# Changing a minibinder against PhnB, step by step

The target is a PhnB protein from Alphaproteobacteria, possibly a single domain of it: MHIHTYLNFNGRADEAIEFYKRALGATVVRLMRYKDNPQSGMGQPVADPDKVMHAELRIGETTLLASDGGCREVSGFEGVSLSLFVSDDIEAGRVFAALAEGGQVQMPLTPTFFSSGFGMLTDRLGISWMVMTQCGSGAR

The starting design is a 90-residue minibinder: GEELEEFEEELEEAEEEFEELAAAAETAEELEEAEFEMLARAMEVFQEARRFRRRNRGTADAREADRQLRRFMRAFERIMREVNRRLRNQ

All structures here are predicted, and each effect on binding is a computational judgment of the modelled interface, not a measurement.

The target site combines a nonpolar strand surface (Met107, Phe118, Met120), a loop carrying Phe113 and Phe114, and a more polar region around Glu78 and Ser128. The binder's helix 2 runs across all three, while its helix 3 follows the target from Gln106 to Phe113. Each mutant is compared with its parent, the best design so far.

1. Changing Phe46 to Ile gives a mutant that ranks worse. In the parent, this helix 2 ring lies against target Gln106 and Met120. The smaller isoleucine may fill that space less well in this background, but the mutant has no reliable pose to inspect.

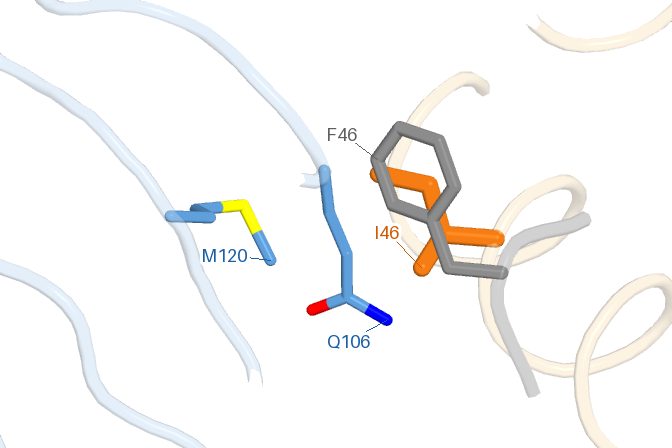
Phe46 to Ile beside target Gln106 and Met120, with the old side chain gray, the new one orange and target residues blue. Dashes in these pictures mark polar contacts in a single prediction; the description keeps to bonds found in a majority of the models.

2. With Glu32 to Lys and Glu35 to Arg, the design ranks far worse. Both helix 2 glutamates touch target Phe113, and Glu35 also meets target Thr112 and hydrogen-bonds to the Phe113 backbone. The mutant cannot be placed with confidence. Positive charges may suit this loop poorly, though the pair does not separate the two positions.

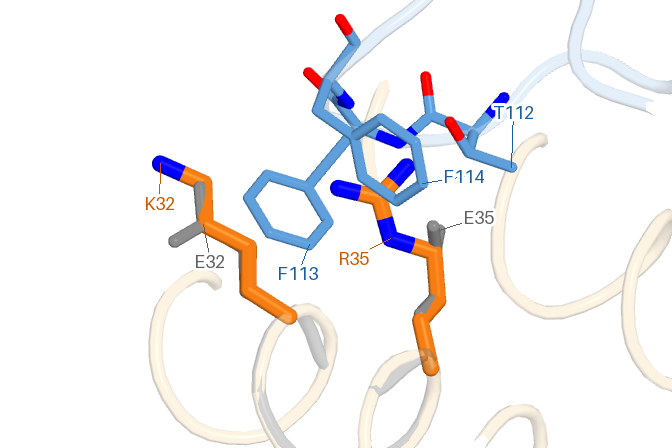
Glu32 to Lys and Glu35 to Arg, overlaid on the parent's pose, with target Thr112, Phe113 and Phe114.

3. Together, Phe46 to Ile, Arg50 to Lys, Glu77 to Gln and Leu87 to Ile rank better, and all four pass into the new parent. On helix 2, Ile46 keeps the ring's partners, while Lys50 retains hydrogen bonds to target Ser128 and the Gly126 backbone and adds one to the target Phe77 backbone. On helix 3, Gln77 extends its contact from target Pro108 to Met107 and Thr110, hydrogen-bonding to the latter, whereas Ile87 only grazes target Phe113, where leucine rested. The binder's Gln47 gains hydrogen bonds to target Gly79 and Ser128, and its Glu35 leaves target Thr112. The richer polar network plausibly helps, but no single change can be credited, and Ile46 alone ranks worse.

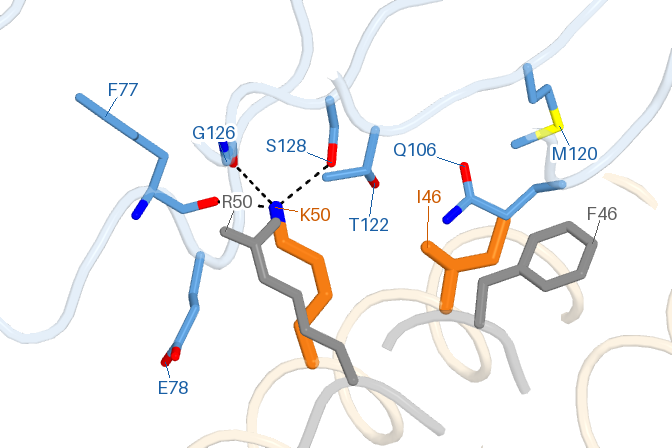
Arg50 to Lys and Phe46 to Ile among target Phe77, Gln106, Met120, Gly126 and Ser128.

4. The Leu39 to Arg mutant ranks far worse. This helix 2 leucine sits on target Phe118 and Met120, and with arginine no dependable pose emerges. Burying a charge costs its contact with water, and this nonpolar patch probably offers nothing in return.

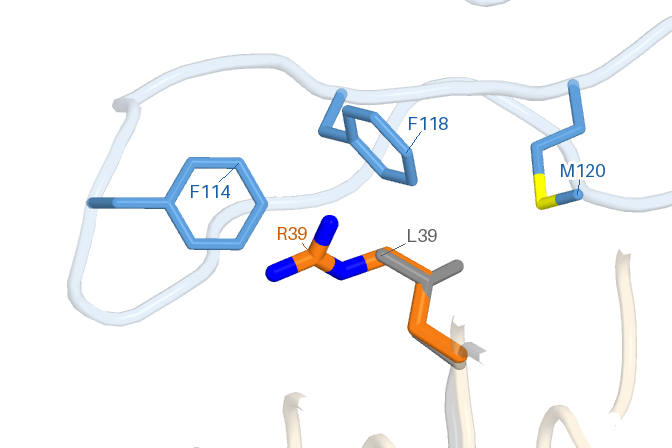
Leu39 to Arg near target Phe114, Phe118 and Met120.

5. Combining Phe36 to Leu, Lys50 to His, Arg54 to Gln and Asn84 to Leu ranks worse. On the parent's helix 2, Phe36 touches target Phe113 and Phe114, Lys50 makes its hydrogen bonds, and Arg54 engages target Ser75 and forms a salt bridge with target Glu78. On helix 3, Asn84 meets target Thr112 and hydrogen-bonds to the Phe113 backbone, which a leucine side chain cannot do. Lost polar contacts are a plausible cause, but the new pose is uncertain and the changes are confounded.

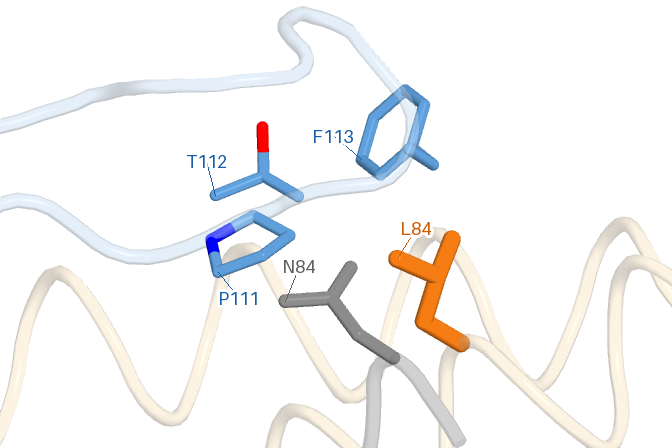
Asn84 to Leu beside target Pro111, Thr112 and Phe113.

6. On its own, Glu35 to Lys ranks far worse. The parent's glutamate lies against target Phe113 and hydrogen-bonds to its backbone, while the mutant has no trustworthy placement. Read alongside mutant 2, this suggests that a long, positive side chain fits poorly here.

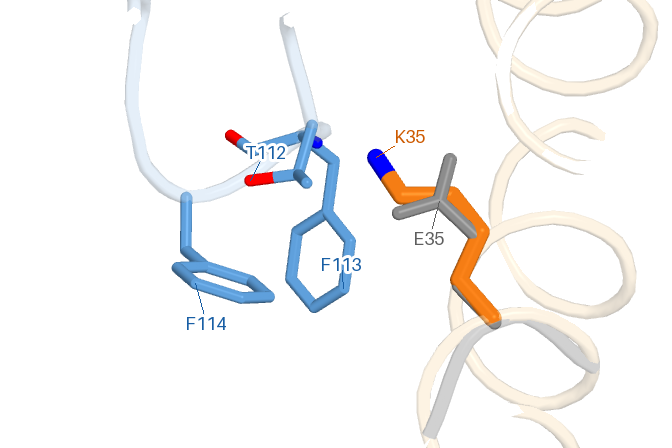
Glu35 to Lys, overlaid on the parent's pose, with target Thr112, Phe113 and Phe114.

7. Changing Leu39 to Glu ranks far worse. Leucine's contact with target Phe118 and Met120 gives way to an unresolved pose. Since both signs of charge fare badly, the patch probably needs a nonpolar partner.

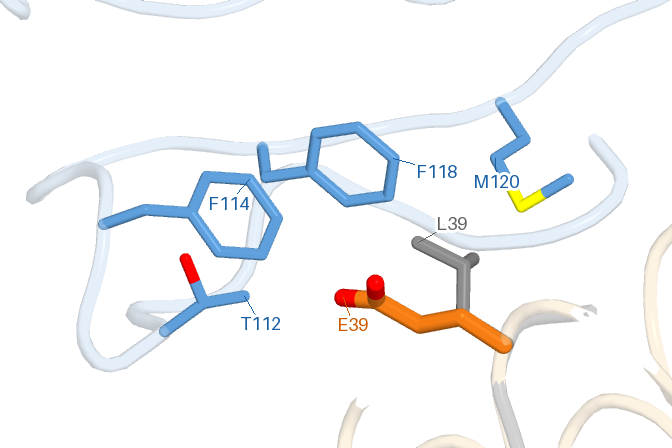
Leu39 to Glu, overlaid on the parent's pose, with target Thr112, Phe114, Phe118 and Met120.

8. With Lys50 to Tyr, the mutant ranks worse. Lysine's hydrogen bonds to target Phe77, Gly126 and Ser128 disappear, and tyrosine merely brushes target Glu78. The binder shifts, gaining contacts with target Met107, Leu109 and Thr112 but losing those from Met43 to target Met130 and Gln47 to target Gly79. A rigid ring seems unable to replace a flexible amine that can reach several acceptors.

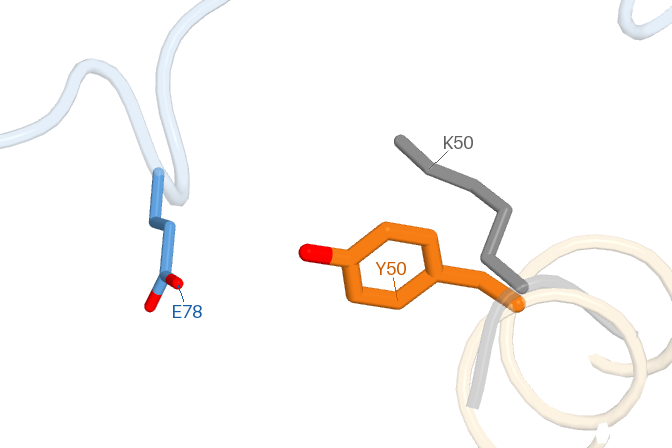
Lys50 to Tyr near target Glu78, with the parent overlaid on the new pose.

9. The Glu35 to Gln mutant ranks better and becomes the parent. Glutamine touches target Phe113 and hydrogen-bonds to its backbone just as glutamate does, so the contacts do not explain the gain. They do suggest that a neutral side chain of the same shape is enough.

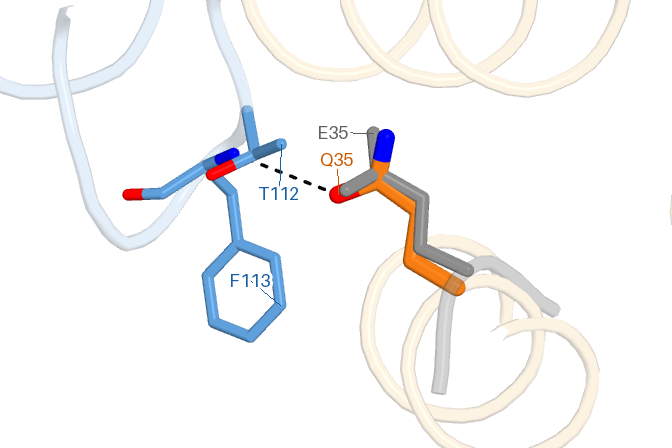
Glu35 to Gln beside target Thr112 and Phe113.

10. Changing Arg54 to Asn ranks worse. Arginine reaches target Glu78 and the Ser75 backbone, while asparagine holds no lasting contact, probably because it is short and uncharged. Binder Lys50 gains a hydrogen bond to target Thr122, but Gln47 loses its bond to target Ser128 and Met43 leaves target Met130.

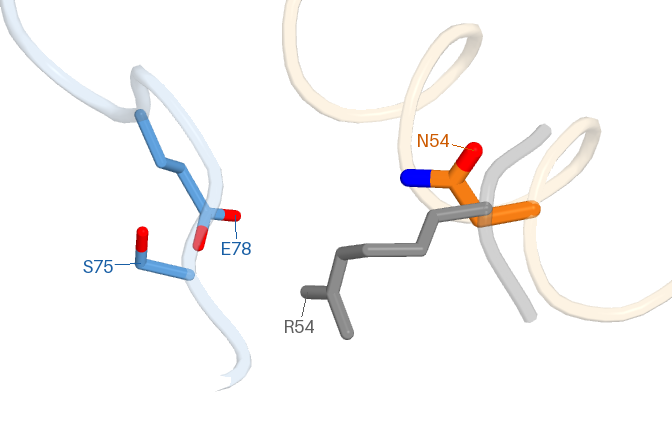
Arg54 to Asn with target Ser75 and Glu78.

11. Pairing Ile46 to Lys with Ile87 to Glu ranks far worse. In the parent, Ile46 rests on target Gln106 and Ile87 on target Phe113; the mutant's placement is unreliable. Each change puts a charge where a nonpolar side chain touched the target, so either could be responsible.

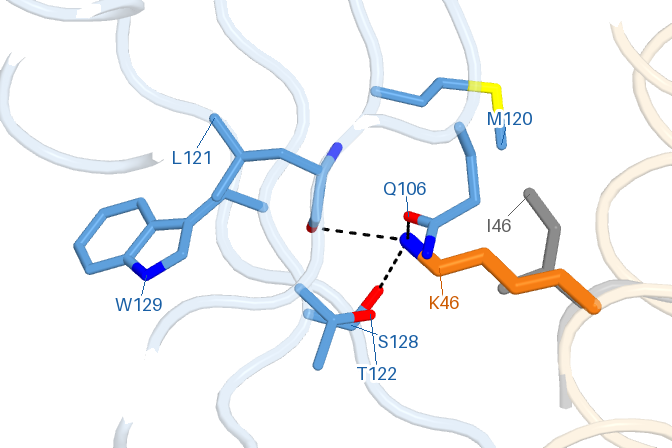
Ile46 to Lys among target Gln106, Met120, Thr122 and Ser128.

12. With Arg54 to Asp, the design ranks far worse. The salt bridge and backbone hydrogen bond go, and aspartate finds no stable partner. The binder shifts, bringing Leu39 and Ile46 onto target Met107 and taking Leu39 off target Met120. Repulsion from target Glu78 could explain why aspartate costs more than the similarly sized asparagine.

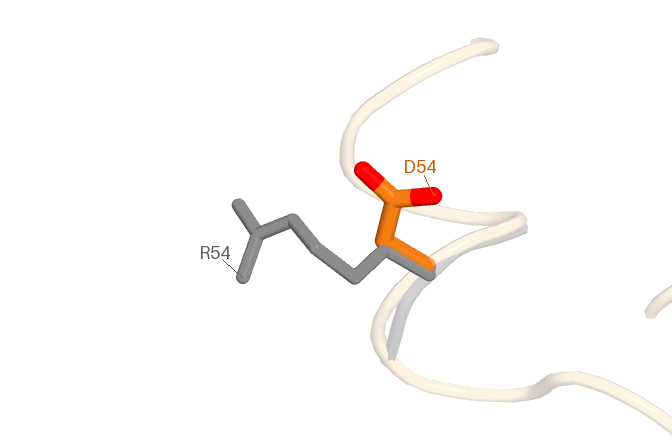
Arg54 to Asp, with the parent overlaid on the new pose.

13. The mutant carrying Glu32 to Asp and Arg81 to Trp ranks far worse. Asp32 keeps the contact with target Phe113 and adds a salt bridge to target Arg140, while position 81 on helix 3 trades target Thr110 for Pro111. The pose moves, and helix 2 loses contacts with target Met120, Met130 and Gly79. These losses may outweigh the new interactions, though neither change is isolated.

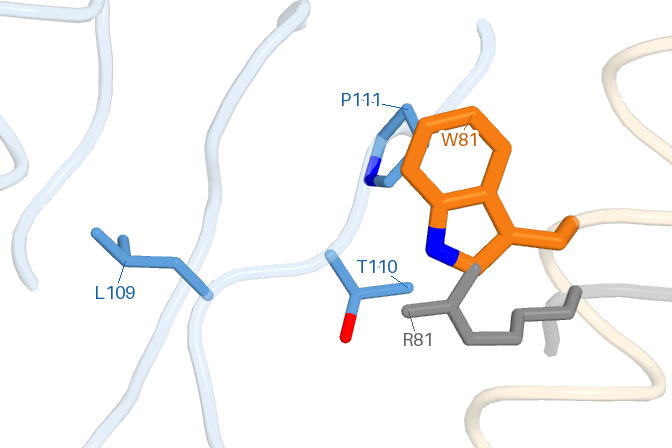
Arg81 to Trp beside target Leu109, Thr110 and Pro111.

14. Leu39 to Glu, now in the parent carrying Gln35, again ranks far worse. Here leucine touches target Phe114, Phe118 and Met120, and glutamate yields no credible pose. Burying a charge remains the likely problem.

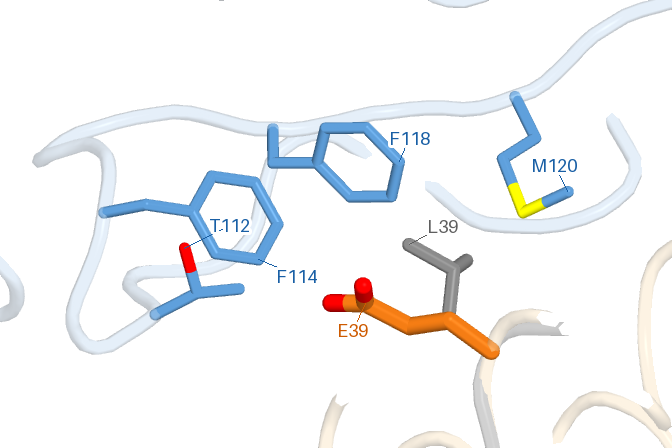
Leu39 to Glu, overlaid on the parent's pose, near target Thr112, Phe114, Phe118 and Met120.

15. Changing Phe36 to Ser ranks better, and the change is kept. Phenylalanine lies against target Phe113 and Phe114, whereas serine scarcely reaches Phe113. The contacts do not account for this gain, a reminder that an aromatic contact in a model may be dispensable.

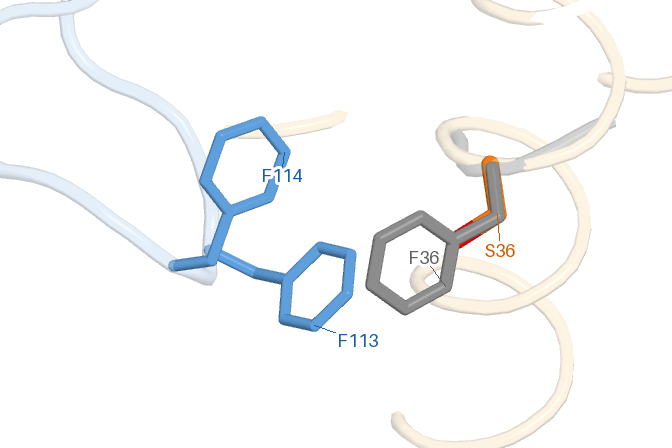
Phe36 to Ser beside target Phe113 and Phe114.

16. With Leu39 to Ile and Met80 to Leu, the mutant ranks better, and both changes are kept. Ile39 stays on target Phe114 and Phe118 but gives up Met120. On helix 3, Met80 only skims target Thr112, and Leu80 lightly touches target Met107, Thr110 and Thr112. Both changes alter shape while staying nonpolar, so a better fit is possible, but neither can take the credit alone.

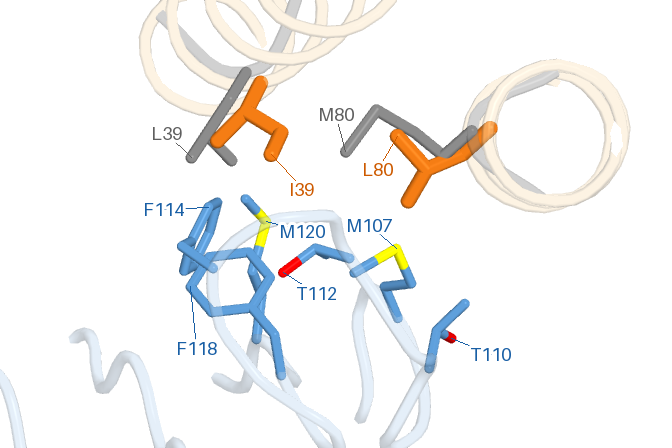
Leu39 to Ile and Met80 to Leu among target Met107, Thr110, Thr112, Phe114, Phe118 and Met120.

Mutant 16 is the best overall, ranking far better than the start, with a confidently predicted interface. It carries Gln35, Ser36, Ile39, Ile46, Lys50, Gln77, Leu80 and Ile87.

Its sequence is: GEELEEFEEELEEAEEEFEELAAAAETAEELEEAQSEMIARAMEVIQEAKRFRRRNRGTADAREADRQLRRFMRAFQRILREVNRRIRNQ

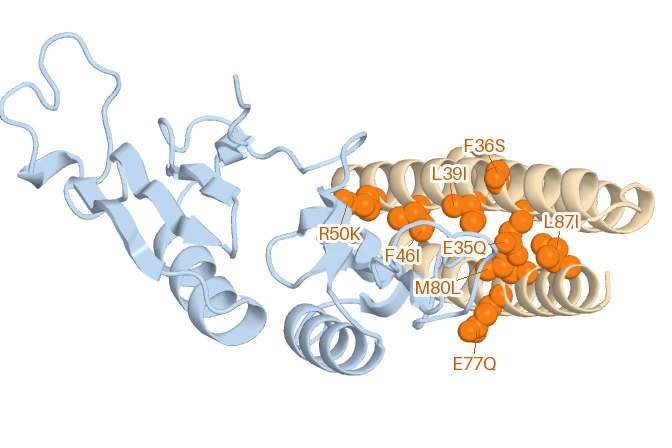
The final complex, with the target pale blue, the binder pale orange and side chains that differ from the start as orange spheres.

Against this target, the predictions favor a helix 2 with a nonpolar middle and polar ends. Binder position 39 needs a side chain such as leucine or isoleucine against target Phe114 and Phe118, with Met43 and Ile46 continuing the nonpolar strip. At one end, neutral Gln35 is preferred beside target Phe113, and position 36 can be small. At the other, Gln47 and Lys50 hydrogen-bond to the target's backbone and Ser128, while the long, positive Arg54 pairs with target Glu78. Helix 3 supports this in the model, with Phe76 on target Met107 and Gln77 bonded to target Thr110, though neither is tested alone.

The predictions disfavor either charge at binder position 39, a positive residue at 35, tyrosine at 50, and a short side chain at 54, especially an acidic one. Charges at 46 and 87, and Asp32 with Trp81, are also disfavored, but that evidence comes only from paired changes.